Designing an antibody Fv against an AlpA family phage regulatory protein

The target, an AlpA family phage regulatory protein: MAKETIPTSGMIRPKRLAELLGVSESTIWRKAKNGTLPRPVKLSERVAAFDAVEINRWLAERREVA

The starting Fv: VH: QITLKESGPTLVKPTQTLTLTCTVSGFSLTKYNVNWIRQPPGKALEWLGVITLAGITLYNAAFMSRLTITKDNSKNQVVLTMNNMDPVDTATYYCARIDRLGDSDIILYWGQGTLVTVSS VL: DIQMTQSPSSLSASVGDRVTITCKASQDIDDELAWYQQKPGKAPKLLIYDASRRLTGVPDRFSGSGYGTDFTFTISSLQPEDIATYFCQQYDDFSLTFGQGTKLEIK

Modelled complex:
């Protein structure tokens, strides 16, 4: 079965990143705040998202194989 | 009933590769992350890594050069492979499931553990 | 990685005593700390999460407190079945780390 992969480019919404990593959205925000996850980019006053390039770089530092 | 059970060899020689299988029951690997954690005799628990419901892996930096975690959702199995074993890797190895409690993701269910001894 | 320093490493107390165990984190982890009980030959069992929240089914004599870097685990009136090793564990970082444990014995 093919599985969803993290996008290689573009923006990833916090809820989607939480689903992919198997954690709560609250965990995503806490990790971004304390620096263990790349900080999100504000797209508007009320919308934030994660840069897929930054997320993939972060993942590469924490795993050997994709 | 939620269960996790580790299986594999109990004795490994230095330089050999360890392969352990965690067989889960009572839940789907498509819905929960599974961690591998070890405990050397008389020492603190050490987190080795996690495979997420989506199949993404995250490893402890200290082990990532010789550690691979994979899974087969249809067989309810999560597999740990650790290369180049050394006597210091002697430990009880656990697989464990993270559960959401409130807004937090916390290890709640553990396997019984399997002791792996690395010696000549 | 976040270092978890637990004290004491061992403790001997009498039935009915109040027992206190501490954990210190090397950096601020808010309340993202759990306490586990581990009996010989068994896997750890979760007692307390988010520093102070008791898991359903855990007796009221077990409690936790703290925020930031300093955390305390308390057994208000020690019972014979509480002989175990107790660990703290932080989950503020994706890389989980554990205290070295406190071995609790009954006098």

Binder residues carry H: or L: for the heavy or light chain, and unprefixed residues belong to the target. Numbering runs sequentially along each chain, not by an antibody scheme.

The site is largely helical. It takes in much of the stretch from Glu19 to Leu37, including a short loop at Gly22 to Ser24, along with Trp58 to Val65 and the N-terminal Lys3, Glu4 and Ile6. All structures and outcomes here are computed predictions, not measurements. Each candidate is compared with the parent, the best design so far. The first parent is the starting Fv, which cannot be placed on the target with confidence.

1. H:T52V, in CDR-H2, is disfavored by the calculation. Valine keeps threonine's branched shape but replaces its hydroxyl with a methyl. That hints at a role for the hydroxyl, though neither design has a pose reliable enough to show it.

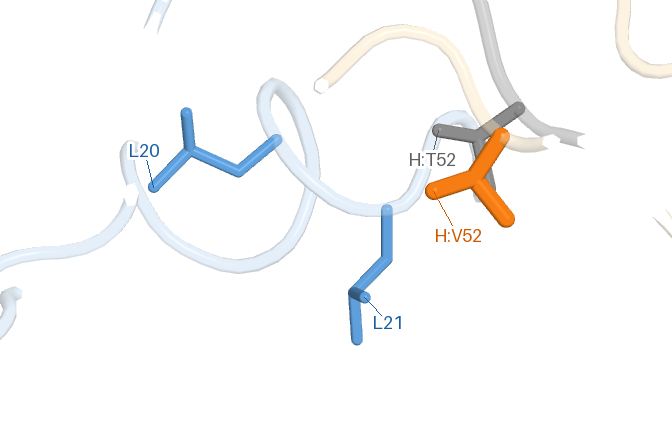
H:T52V beside target Leu20 and Leu21, with the old side chain gray, the new one orange and target residues blue. These views use one predicted model apiece and draw its polar contacts as dashes; the description keeps to bonds found in a majority of the models.

2. Pairing H:T52N with H:S104G in CDR-H3 is also disfavored. Asparagine stays polar but changes shape, while glycine loosens the backbone. The placement remains uncertain, and either substitution could be responsible.

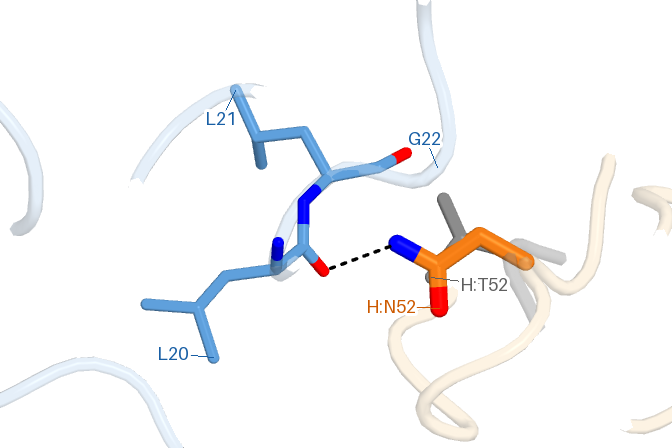
H:T52N near target Leu20, Leu21 and Gly22.

3. H:R100K, in CDR-H3, makes little difference, so arginine stays. Lysine preserves the positive charge, and there are still no dependable contacts to compare.

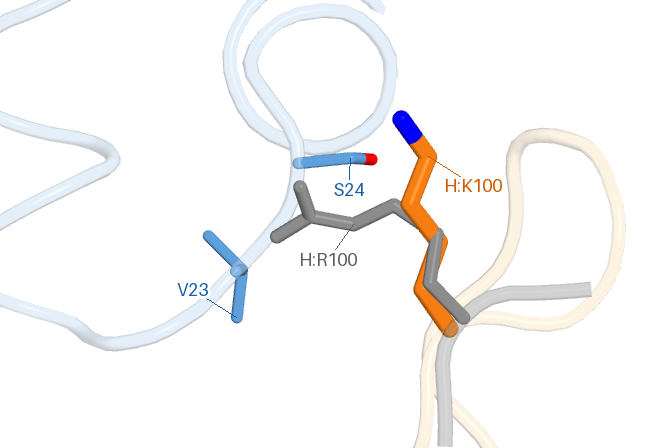
H:R100K near target Val23 and Ser24.

4. The calculation favors H:D105E, in CDR-H3, and this candidate becomes the parent. A credible pose now appears, in which H:Glu105 rests against Val23 and hydrogen-bonds to the Ser24 backbone and the side chains of Ser24 and Thr27. The extra methylene probably lets the carboxylate reach this cluster of donors more comfortably.

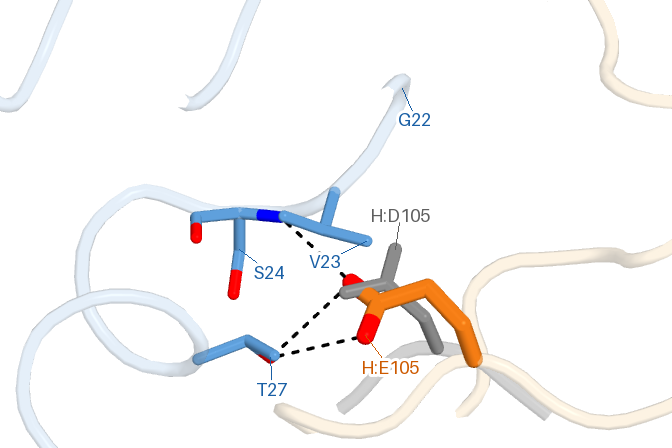
H:D105E with target Gly22, Val23, Ser24 and Thr27.

5. H:A54K, in CDR-H2, comes out level with the parent and is not kept. Like alanine, lysine makes a main-chain hydrogen bond with Glu4 and lies against Glu4 and Leu20. It adds a salt bridge to Glu4 but brings its charge close to Arg16, so attraction and repulsion may cancel.

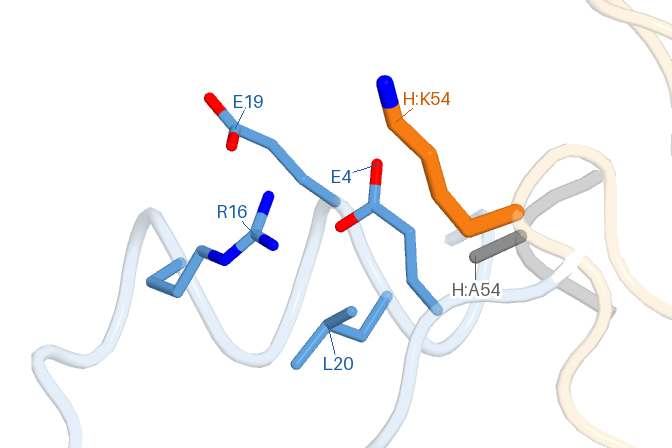
H:A54K among target Glu4, Arg16, Glu19 and Leu20.

6. H:D103H, in CDR-H3, is neutral too, and the parent stands. The aspartate's backbone hydrogen-bonds to Thr27 and Arg30, and the histidine's keeps the bond to Arg30. Contact through the main chain may explain why such a different side chain is tolerated.

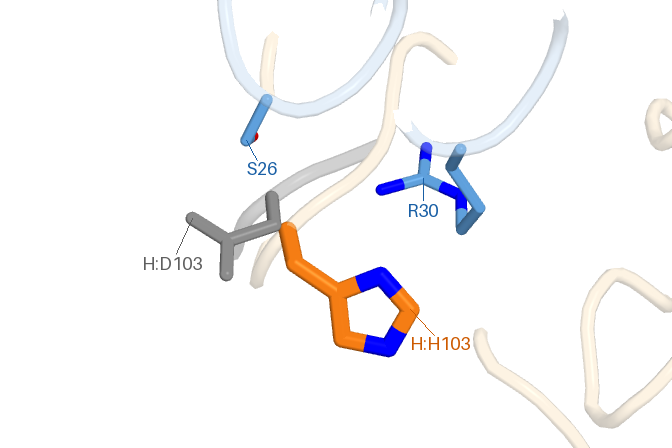
H:D103H beside target Ser26 and Arg30.

7. The calculation is indifferent to H:I56Y, in CDR-H2, so isoleucine remains. Where isoleucine touches Ile6, tyrosine spreads across Ile6, Leu20 and Leu59 and hydrogen-bonds to the Ile6 backbone. However, H:Ala54 loses its hydrogen bond and packing with Glu4, which plausibly offsets the gain.

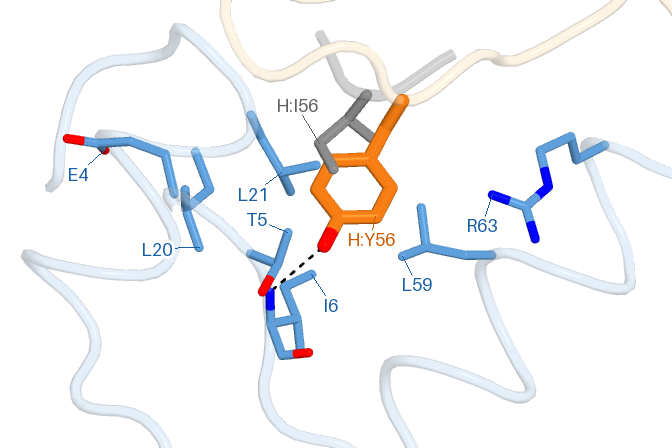
H:I56Y with target residues including Glu4, Ile6, Leu20 and Leu59.

8. Next door, H:T57N leaves the result essentially unchanged and is set aside. Threonine only grazes Arg62 and Arg63, and asparagine only Arg63, as befits a peripheral position. Nearby, H:Ile56 gains contact with Leu20 while H:Ala54 loses its hydrogen bond to Glu4.

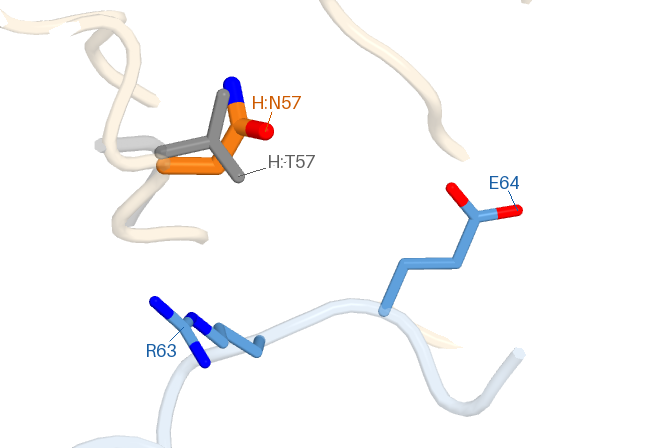
H:T57N near target Arg63 and Glu64.

9. L:Y91F, in CDR-L3, is disfavored by the calculation, and the pose becomes uncertain. The parent's tyrosine hydrogen-bonds to Lys31 through its backbone, which phenylalanine could also do, so that contact does not explain the loss. The hydroxyl may instead support the Fv's own loops.

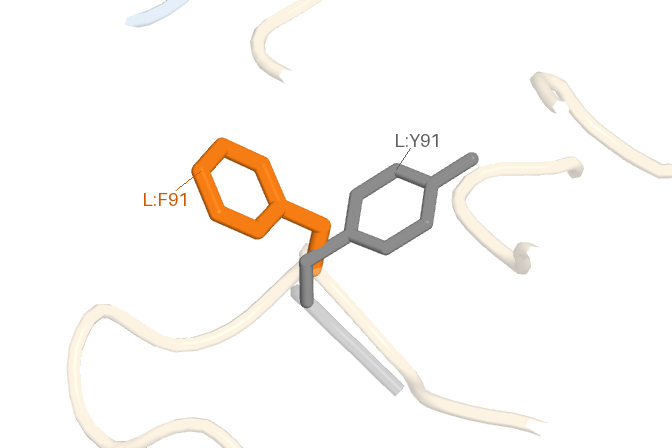
L:Y91F, with no target residue close enough to be drawn.

10. H:R100Y is strongly disfavored. In the parent, arginine lies against Ser24, whereas the tyrosine candidate has no reliable placement. Since lysine was neutral, albeit in the starting background, the position may prefer a flexible, positive side chain to a rigid ring.

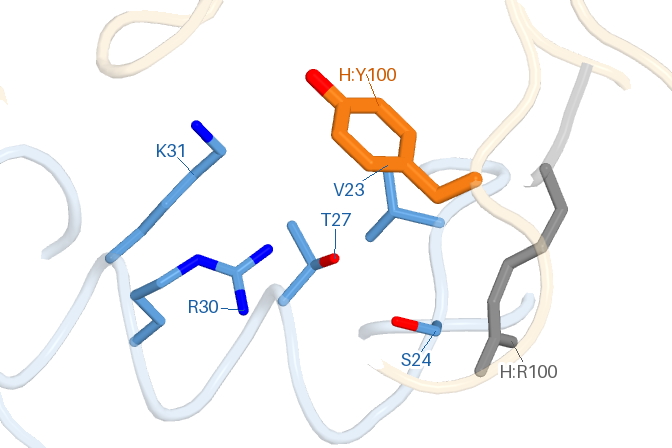
H:R100Y with target Val23, Ser24, Thr27, Arg30 and Lys31.

11. Together, H:A54Q and H:I56Q are disfavored by the calculation. The parent's alanine meets Glu4 and Leu20 and its isoleucine meets Ile6, but with the glutamines no clear pose survives. Polar amides may suit this partly hydrophobic patch poorly, although position 54 tolerated lysine and neither glutamine is tested alone.

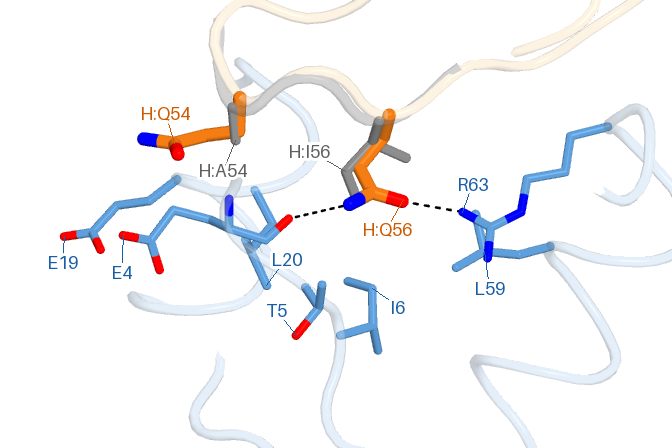
H:A54Q and H:I56Q with target residues including Glu4, Ile6, Leu20 and Leu59.

12. Combining H:N33Y in CDR-H1 with L:Y91E is heavily disfavored, and the Fv can no longer be placed with confidence. In the parent, H:Asn33 hydrogen-bonds to the Leu21 backbone, and the backbone of L:Tyr91 bonds to Lys31. A ring may crowd the first contact, and a carboxylate may be a poor replacement for the light-chain aromatic, but the effects cannot be separated.

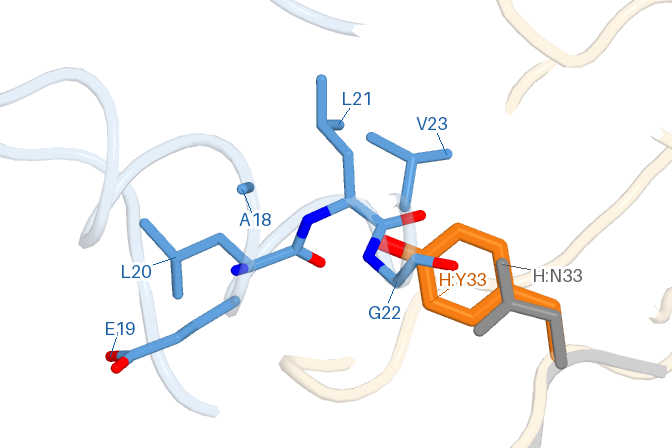
H:N33Y laid onto the parent's pose, beside target Ala18 through Val23.

13. Combining H:L53K in CDR-H2 with L:D92N in CDR-L3 is strongly favored, and both carry forward. Lysine sits against Gly22 as leucine did. L:Asn92 keeps the backbone hydrogen bond to Lys31 and trades aspartate's side-chain bond to Asn34 for bonds from its own backbone to Asn34 and Thr36. Elsewhere, H:Asn33 gains packing and a hydrogen bond with Gly22, and H:Ile56 reaches Leu20. The Fv seems to seat more closely, though this candidate cannot tell us which substitution is responsible.

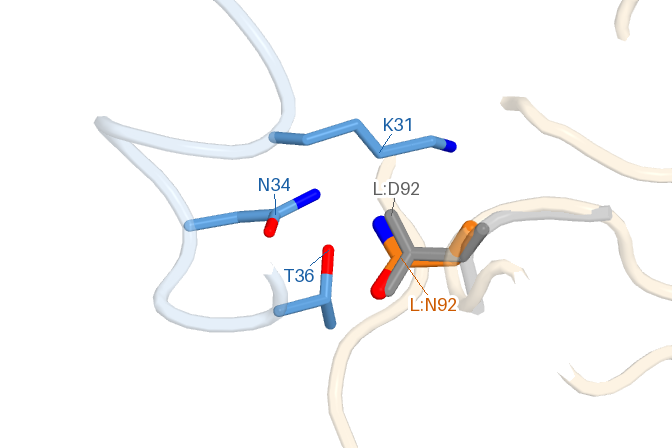
L:D92N with target Lys31, Asn34 and Thr36.

14. H:I98T, at the base of CDR-H3, is favored by the calculation and joins the parent. Neither residue makes lasting contact with the target, so the effect is presumably indirect, through the shape of the loop. H:Asp103 gains a backbone hydrogen bond to Ser24 and packing against Ser26, while L:Asn92 gives up its bonds to Asn34 and Thr36.

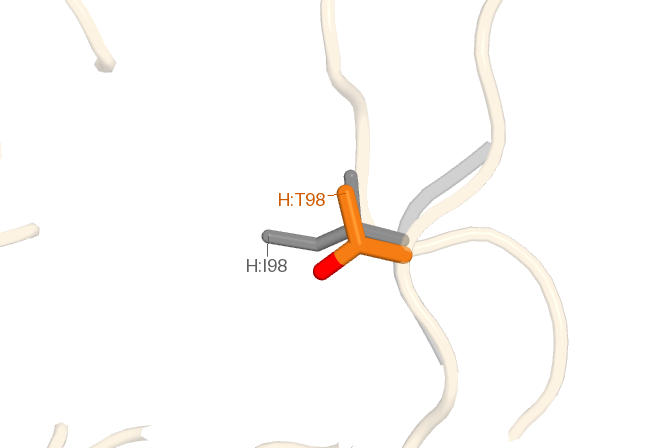
H:I98T, with no target residue near enough to show.

15. L:L55A, in CDR-L2, has no appreciable effect and is not adopted. Neither leucine nor alanine engages the target consistently, so trimming the side chain appears to cost little.

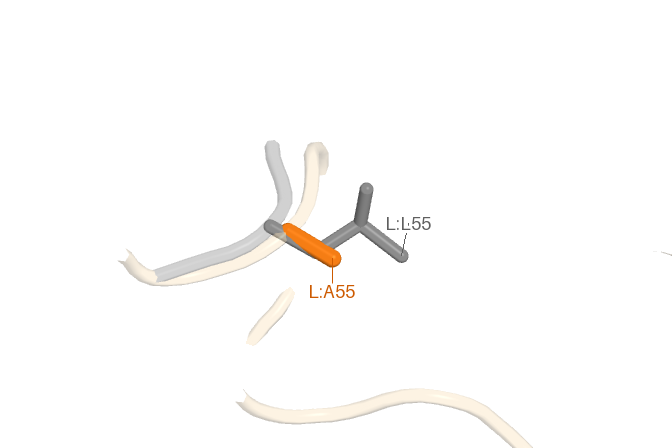
L:L55A, with no target residue within drawing distance.

16. The reversion H:E105D is disfavored, so glutamate stays. Aspartate keeps the Val23 contact and the hydrogen bonds to Ser24 and Thr27, but no longer packs against Thr27. H:Asp103 also loses its backbone bond to that residue, while L:Asn92 gains bonds to Asn34. Glutamate's advantage therefore seems to lie in a closer fit around Thr27.

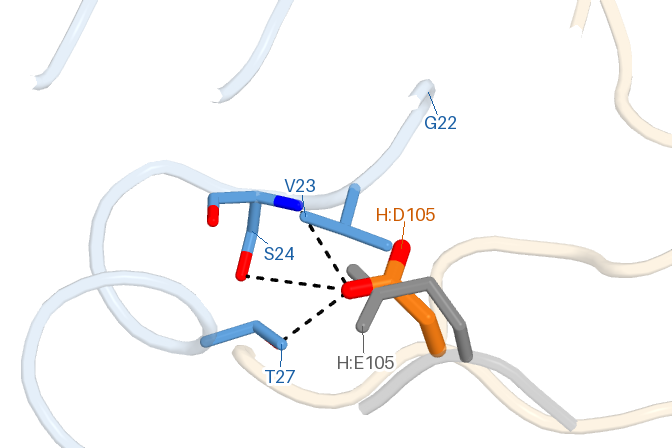
H:E105D beside target Gly22, Val23, Ser24 and Thr27.

17. The calculation strongly disfavors the double reversion H:E105D with L:N92D, and the parent is retained. The same Thr27 contacts disappear, while L:Asp92 keeps the backbone bond to Lys31 and adds a side-chain bond to Asn34. The loss exceeds that of H:E105D alone, suggesting that L:Asn92 matters in itself, at least in this background. The contacts do not show why, though an extra charge beside L:Asp93 may be unwelcome.

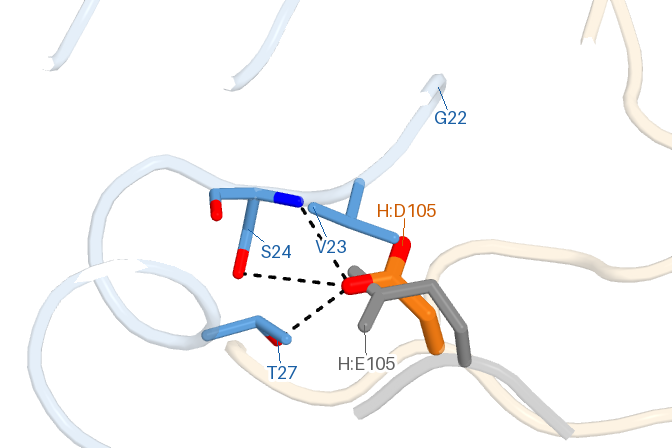
H:E105D in the double substitution, with target Gly22, Val23, Ser24 and Thr27.

The best design overall is candidate 14, carrying H:L53K, H:I98T, H:D105E and L:D92N. It is strongly favored over the start, and its predicted interface is moderately confident.

Its sequence: VH: QITLKESGPTLVKPTQTLTLTCTVSGFSLTKYNVNWIRQPPGKALEWLGVITKAGITLYNAAFMSRLTITKDNSKNQVVLTMNNMDPVDTATYYCARTDRLGDSEIILYWGQGTLVTVSS VL: DIQMTQSPSSLSASVGDRVTITCKASQDIDDELAWYQQKPGKAPKLLIYDASRRLTGVPDRFSGSGYGTDFTFTISSLQPEDIATYFCQQYNDFSLTFGQGTKLEIK

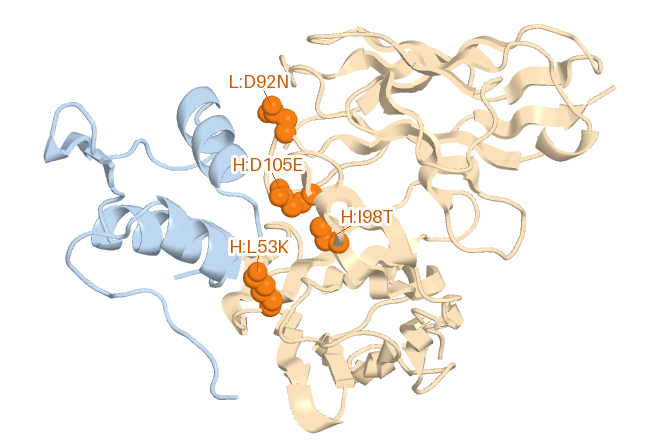
The whole final complex, with the target pale blue, the binder pale orange and the side chains that differ from the start as orange spheres.

The predictions favor a binder that fits CDR-H3 closely against the target from Val23 to Arg30. That calls for the reach of H:Glu105 toward Ser24 and Thr27, the main chain of H:Asp103, a long positive side chain such as H:Arg100, and the smaller, polar H:Thr98 behind the loop. Alongside, the compact polar side chains of H:Asn33 and H:Thr52 bond to the target backbone from Leu20 to Gly22. H:Lys53 lies against Glu19 and Gly22, though its own contribution is untested.

In the modelled light chain, L:Glu32 forms salt bridges with Arg30 and Lys31, and the backbones of L:Tyr91 and the neutral L:Asn92 also hold Lys31. Hydrophobic packing comes from L:Phe94 against Leu21, Leu37 and Trp58, H:Ile56 against Ile6 and Leu20, and H:Leu58 against Trp58, with H:Tyr59 and H:Met64 meeting the region around Arg62. Of these packing positions, only H:Ile56 is varied.

The predictions argue against shortening H:Glu105, putting tyrosine in place of H:Arg100, removing the hydroxyl of H:Thr52 or L:Tyr91, and returning L:Asn92 to aspartate. Larger side chains at H:Ala54 or H:Ile56 can add contacts, but those tried bring no predicted gain.